# Mutating a nanobody against a DUF2158 domain-containing protein

Target, a DUF2158 domain-containing protein from Armatimonadota: MSDDQGVTPEIKVGDTVWLRTGGVPMTVERVYRATDGNLMVEATYFDGEKDHHGQFLAGDLEVRPRYGDED

Starting nanobody, numbered sequentially along the chain: QVQLVESGGGVVQPGRSLRLSCAASGSTSSIKQQGWYRQAPGKQRELVASIIVSIGYTNYADSVKGRFTISRDNSKNTMYLQMNSLKPEDTAVYYCYALALVRLGDGVVELKKYWGQGTQVTVSS

Co-folded model of the target and the binder:
Amino acid sequence: MSDDQGVTPEIKVGDTVWLRTGGVPMTVERVYRATDGNLMVEATYFDGEKDHHGQFLAGDLEVRPRYGDED
Amino acid sequence: QVQLVESGGGVVQPGRSLRLSCAASGSTSSIKQQGWYRQAPGKQRELVASIIVSIGYTNYADSVKGRFTISRDNSKNTMYLQMNSLKPEDTAVYYCYALALVRLGDGVVELKKYWGQGTQVTVSS
Repeated sequence: MSDDQGVTPEIKVGDTVWLRTGGVPMTVERVYRATDGNLMVEATYFDGEKDHHGQFLAGDLEVRPRYGDED
Repeated sequence: QVQLVESGGGVVQPGRSLRLSCAASGSTSSIKQQGWYRQAPGKQRELVASIIVSIGYTNYADSVKGRFTISRDNSKNTMYLQMNSLKPEDTAVYYCYALALVRLGDGVVELKKYWGQGTQVTVSS
């Protein structure tokens, strides 16, 4: 069965993600399950001054469709 | 594995322009992000500009916004940095980098950073 009809995409290393509350796009470096059972995502982003390597709950992030797939 | 080769550095007067190129080869379809760092003598390497390949999102260090433009030519696997209104403080070795997916065997995938050799930019009167 195809899972492209309403299934939330799983976050994978290399994906571009955003916080659901907005912000800049980030590149996923790592996905892991923390000792408390939470699914965590480590992602990198740049704020104009420094590279950041942030840790986020997977549930706080969204993945968007591939850029440039109009036409 | 990804190999990166920079070109286009040189010596120019303040206010002039240069265009750097970064040609990528090898597993270029695995590249997720590219960009430029620079390192001046006695300073830490700093990010100058980046581009997220899949969405074309660009970001710039505050010190170069409005003067530098990063771009990619996907057909040539080449990234560029157009540097306008150059200042003496832009003097540095410029390095291109790429973040690319690498398979480690056993199905494990990681994101690795690859570097070019660097190209010198000198802005001096």

All structures here are computer models, and the effects on binding are predicted from them rather than measured.

## Ile55→Glu

Where does the Ile55→Glu mutant land relative to the starting design?

Below it, by prediction. Ile55, in the binder's CDR2, rests against the target's Trp18, Pro25 and Tyr67. Glutamate keeps Trp18 and reaches Thr16 but loses the other rings. A charge probably suits this nonpolar patch poorly.

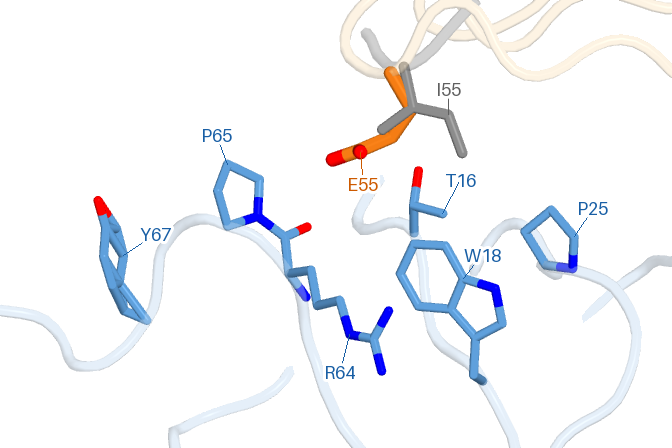
Ile55→Glu, with the old side chain gray, the new one orange and target residues, including Trp18, Pro25 and Tyr67, blue. These views use one predicted model apiece and draw its polar contacts as dashes; the description keeps to bonds found in a majority of the models.

## Ile55→Ser

True or false: the Ile55→Ser mutant would outperform the running best, still the starting design.

False, it is predicted to underperform. Isoleucine covers the target's Trp18, Pro25 and Tyr67, whereas the serine mutant cannot be placed reliably. Serine may be too small and polar to fill that space.

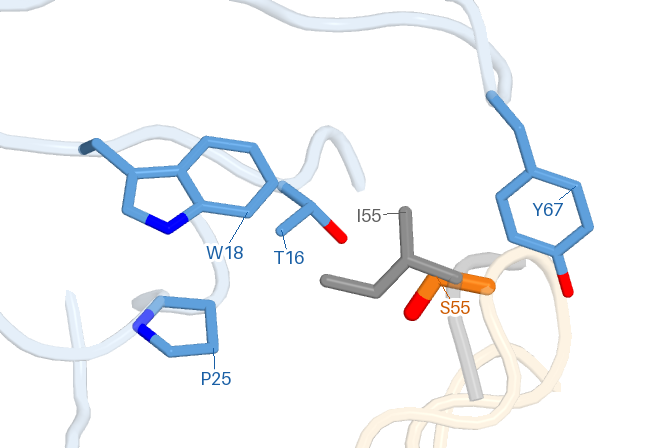
Ile55→Ser beside the target's Trp18, Pro25 and Tyr67.

## Gln33→Arg, Ala100→Val and Val109→Ser

Do Gln33→Arg, Ala100→Val and Val109→Ser together strengthen, weaken or preserve predicted binding?

They strengthen it, by this estimate, and all are carried forward. In CDR1, Gln33 only grazes the target's Thr27, while arginine forms a salt bridge with its Asp51. In CDR3, position 100 still lacks a steady contact and 109 still brushes the target's Val13.

The binder's Leu111 gains contact with the target's Thr27, while binder Tyr37 loses its hydrogen bond to Asp51 and binder Asp62 its packing against the target's Gly48. The salt bridge plausibly helps, but its effect is not isolated.

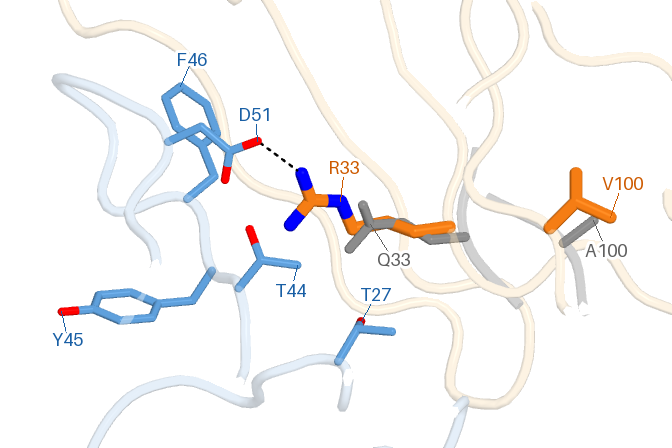
Gln33→Arg and Ala100→Val with the target's Thr27, Thr44 and Asp51.

## Tyr97→Ile

Where does the Tyr97→Ile mutant land relative to the running best?

Above it in the prediction, so Ile97 stays. Neither side chain at this CDR3 position touches the target steadily, and the binder's Asn59 stops packing against the target's Phe46. The contacts do not explain the gain.

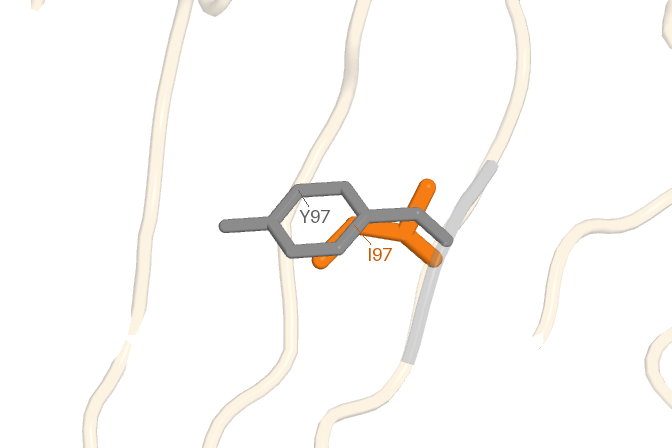
Tyr97→Ile, with no target residue near enough to draw.

## Ile52→Thr

True or false: the Ile52→Thr mutant would outperform the running best.

False, it is expected to bind less well. Ile52 in CDR2 sits against the target's Pro25, while the smaller, more polar threonine only skims Pro25 and Thr16. A new hydrogen bond from the binder's Arg33 to the target's Thr44 backbone apparently fails to compensate.

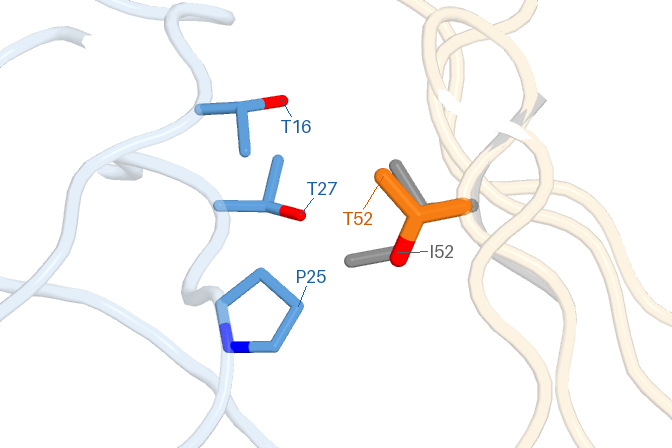
Ile52→Thr near the target's Thr16, Pro25 and Thr27.

## Ser30→Tyr, Ile55→Val and Ser109→Trp

Are Ser30→Tyr, Ile55→Val and Ser109→Trp expected to strengthen, weaken or preserve binding?

They weaken it, by this estimate. Ile55 leans on the target's Trp18 and Pro25, but the shorter valine holds no steady contact. The aromatic replacements add little: Tyr30 in CDR1 finds no lasting partner, and Trp109, like serine, merely grazes the target's Val13. Lost packing at 55 is a possible cause, though untested alone.

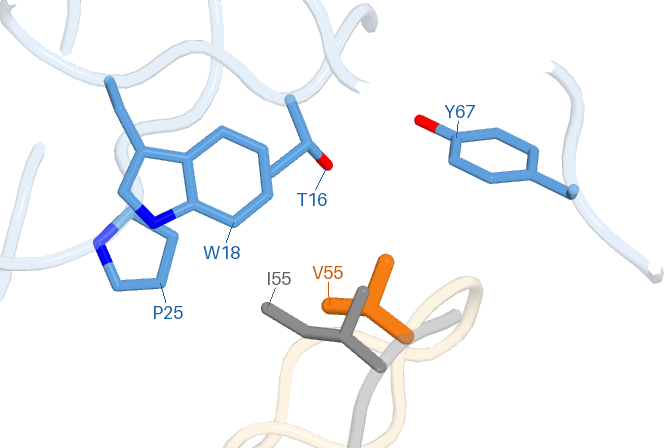
Ile55→Val beside the target's Trp18, Pro25 and Tyr67.

## Tyr57→Leu

Where does the Tyr57→Leu mutant fall relative to the running best?

Far below it, as computed. Tyr57 in CDR2 lies against the target's Val24 and Pro25, and with leucine the model finds no dependable binding arrangement. This suggests that hydrophobicity alone is insufficient, and that tyrosine's flat ring, or perhaps its hydroxyl, matters.

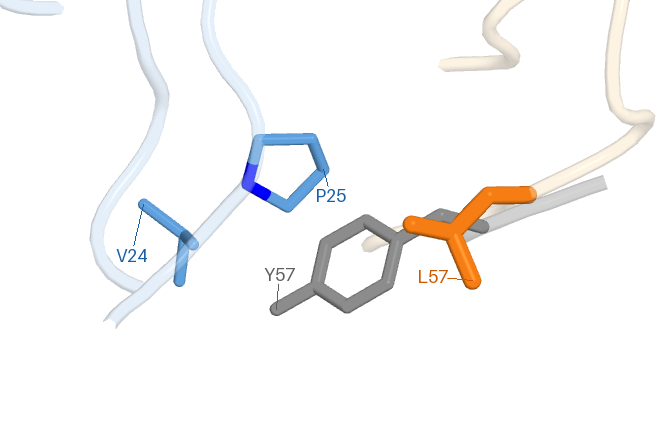
Tyr57→Leu next to the target's Val24 and Pro25.

## Arg33→Glu, Ile55→Val and Arg103→Pro

True or false: combining Arg33→Glu, Ile55→Val and Arg103→Pro would beat the running best.

False, predicted binding is much weaker. Reversing the charge at 33 trades the salt bridge with the target's Asp51 for a hydrogen bond to its Thr27. Val55 keeps the target's Trp18 but loses Pro25, and Pro103 in CDR3 gives up a faint contact with the target's Asp71.

The binder's Leu47 also leaves Asp51. Its Tyr37 and Ser54 gain hydrogen bonds to the target's Asp51 and Thr16 respectively, and its Asn59 packs against the target's Phe46 again. An acid near Asp51 is probably unfavorable, but the mutations cannot be judged separately.

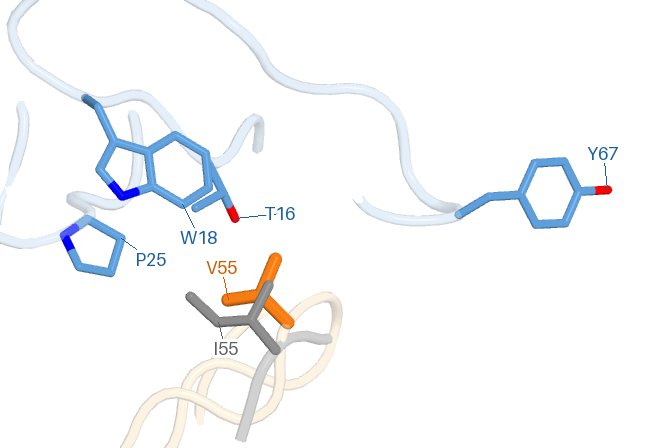
Ile55→Val with the target's Thr16, Trp18 and Pro25.

## Ser27→Asn, Gly107→Asn and Ser109→Thr

At a best estimate, do Ser27→Asn, Gly107→Asn and Ser109→Thr strengthen, weaken or preserve binding?

They are predicted to weaken it. Binder positions 27 in CDR1 and 107 in CDR3 have no steady contact before or after, and 109 still brushes the target's Val13. The binder's Ile55 even gains contact with the target's Arg66, so the decline is unexplained.

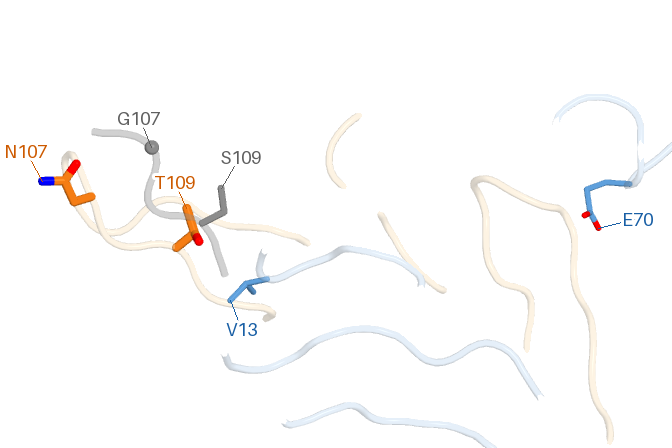
Ser109→Thr and Gly107→Asn with the target's Val13 and Glu70.

## Arg33→His, Ile55→Gly and Ser109→Asn

Where does the mutant with Arg33→His, Ile55→Gly and Ser109→Asn land?

Far below the running best, by prediction. The replaced residues supply the salt bridge to the target's Asp51, packing against its Trp18 and Pro25, and a light touch on its Val13. The mutant yields no trustworthy complex. Histidine is mostly uncharged and glycine has no side chain, so several losses may combine.

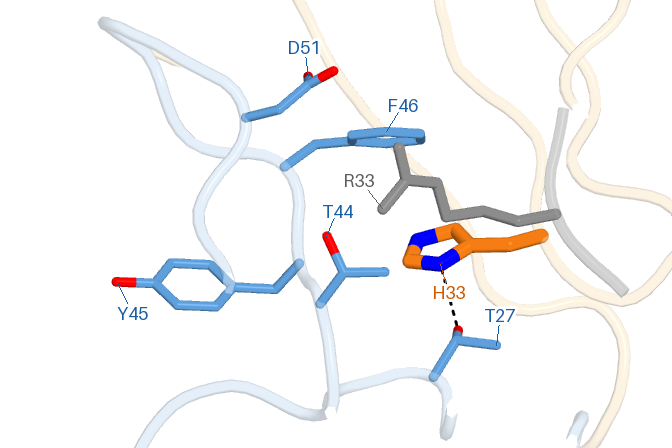
Arg33→His near the target's Thr27, Thr44 and Asp51.

## Ile55→Leu

True or false: the Ile55→Leu mutant would outperform the running best.

False, it underperforms in the model. Leucine meets the target's Trp18 and Pro25 just as isoleucine does, so the contacts offer no explanation. The isomers branch at different carbons, which may affect the fit.

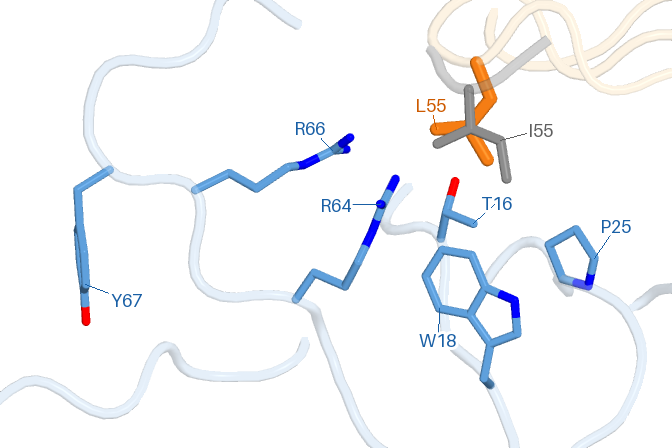
Ile55→Leu among the target's Trp18, Pro25, Arg66 and Tyr67.

## Ile55→Met

Is Ile55→Met expected to strengthen, weaken or preserve binding?

It weakens it, by this estimate. Methionine retains the target's Trp18 and Pro25, and the binder's Asn59 regains packing against the target's Phe46. No lost contact accounts for the result, though a more flexible side chain may cost more to hold in place.

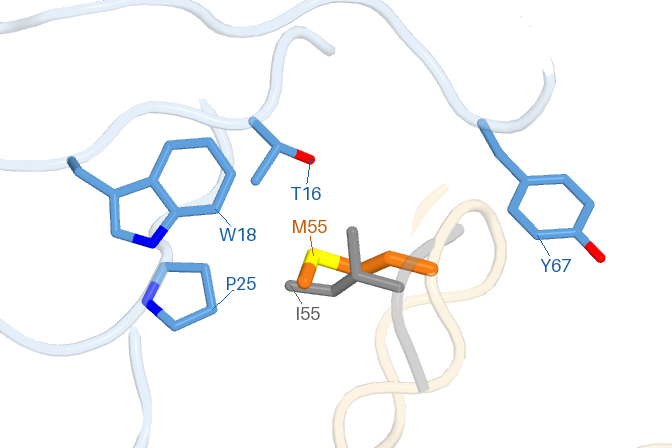
Ile55→Met beside the target's Trp18, Pro25 and Tyr67.

## Ser50→Ile

Where does the Ser50→Ile mutant land relative to the running best?

Above it, as computed, and Ile50 is carried forward. Serine at this CDR2 position hardly reaches the target's Phe46, while isoleucine settles against it. The larger hydrocarbon side chain probably buries more of the nonpolar ring.

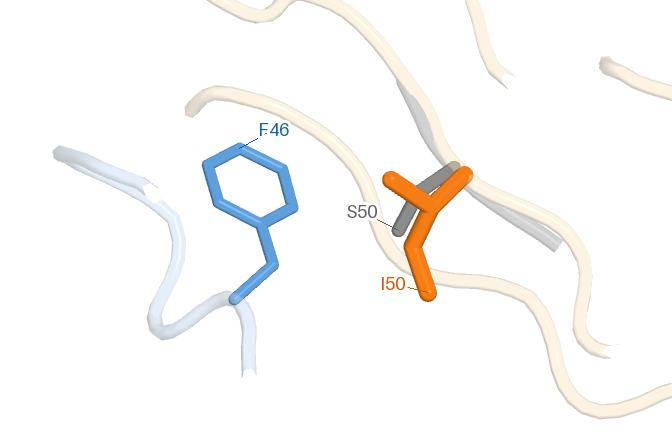
Ser50→Ile next to the target's Phe46.

## Leu99→Tyr

True or false: the Leu99→Tyr mutant would outperform the running best.

False, it is predicted to do worse. Leu99 in CDR3 only skims the target's Thr44, whereas tyrosine rests against it. The binder's Arg33 adds packing with Thr44 and a hydrogen bond to the target's Thr27, and binder Tyr37 hydrogen-bonds to the target's Asp51. These added contacts leave the drop unexplained.

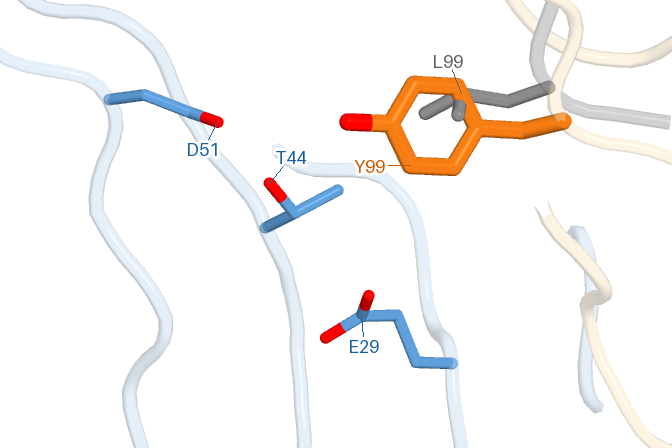
Leu99→Tyr near the target's Glu29, Thr44 and Asp51.

## Asn59→His, Leu101→Trp and Leu111→Ile

Do Asn59→His, Leu101→Trp and Leu111→Ile strengthen, weaken or preserve predicted binding?

They weaken it, by this estimate. In CDR2, His59 replaces a hydrogen bond to the target's Phe46 backbone with packing against Phe46 and Asp47. In CDR3, Trp101 meets the target's Val13 as leucine does, and Ile111 keeps the target's Glu29 but exchanges Thr27 for Val13. The lost hydrogen bond may matter, but no mutant isolates it.

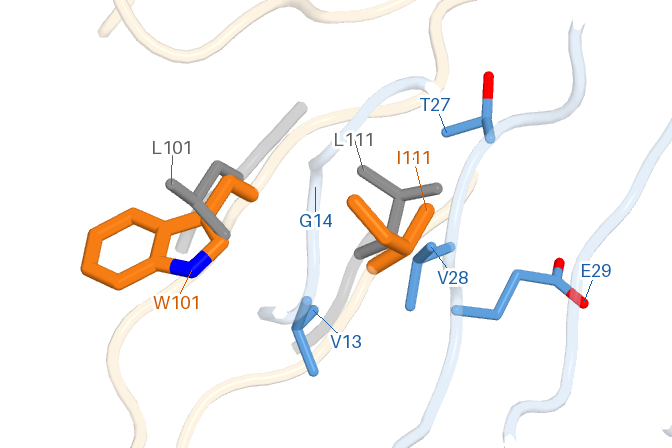
Leu111→Ile and Leu101→Trp with the target's Val13, Thr27 and Glu29.

## Arg33→Pro, Ile50→Pro and Leu111→Gly

Where does the mutant with Arg33→Pro, Ile50→Pro and Leu111→Gly land?

Far below the running best in predicted binding. On the target, Arg33 pairs with Asp51, Ile50 covers Phe46, and Leu111 spans Thr27 and Glu29. With all replaced, the binder has no reliable placement. Besides removing those side chains, rigid prolines and a flexible glycine could disturb its backbone.

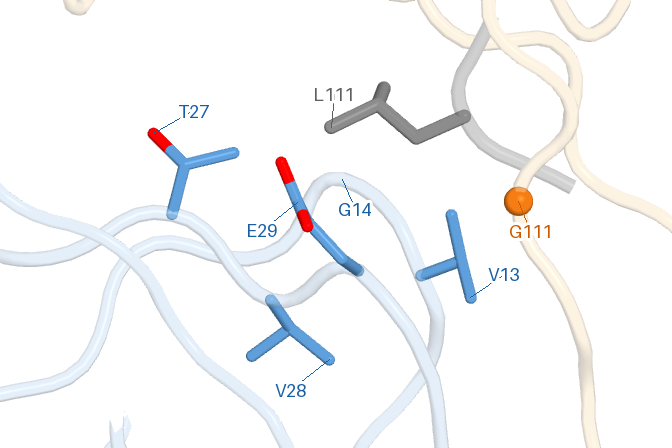
Leu111→Gly near the target's Val13, Thr27 and Glu29.

## Which design comes out best?

The overall best carries Gln33→Arg, Ser50→Ile, Tyr97→Ile, Ala100→Val and Val109→Ser. It is predicted to bind far better than the start, with a confidently modelled interface.

Final nanobody: QVQLVESGGGVVQPGRSLRLSCAASGSTSSIKRQGWYRQAPGKQRELVAIIIVSIGYTNYADSVKGRFTISRDNSKNTMYLQMNSLKPEDTAVYYCIALVLVRLGDGVSELKKYWGQGTQVTVSS

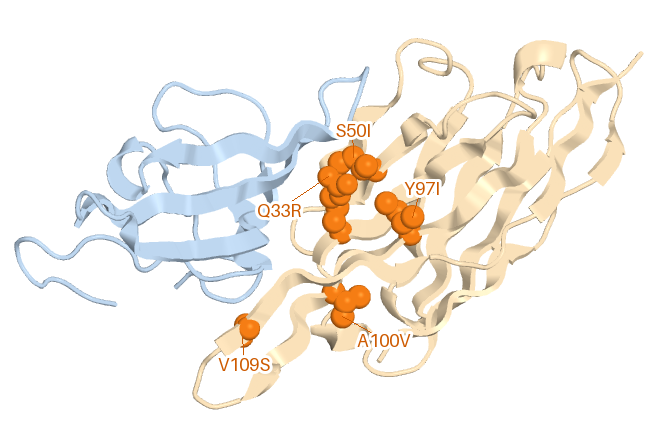
The whole final complex, target pale blue and binder pale orange, with side chains that differ from the start as orange spheres.

## What does this target want from a binder?

The predictions favor a closely fitted, largely nonpolar CDR2: Ile52, Ile55 and aromatic Tyr57 over the target's Trp18, Val24 and Pro25, and Ile50 joining framework Leu47 against the target's Phe46. Single mutations support each of these CDR2 choices.

With less direct evidence, they favor a positive Arg33 facing the target's Asp51, Asn59 hydrogen-bonding to its Phe46 backbone, and leucines at 101 and 111 against its Val13, Thr27 and Glu29. The binder's Lys32 also meets the target's Gly14, and binder Asp62 shares a backbone hydrogen bond with the target's Gly48 while lying near the like-charged Glu49; neither binder position is tested.

The predictions disfavor polar replacements at binder positions 52 and 55, even close hydrophobic substitutes at 55, tyrosine at 99 and especially leucine at 57. Every combination that removes Arg33 also fares far worse. Extra contacts alone do not ensure better predicted binding.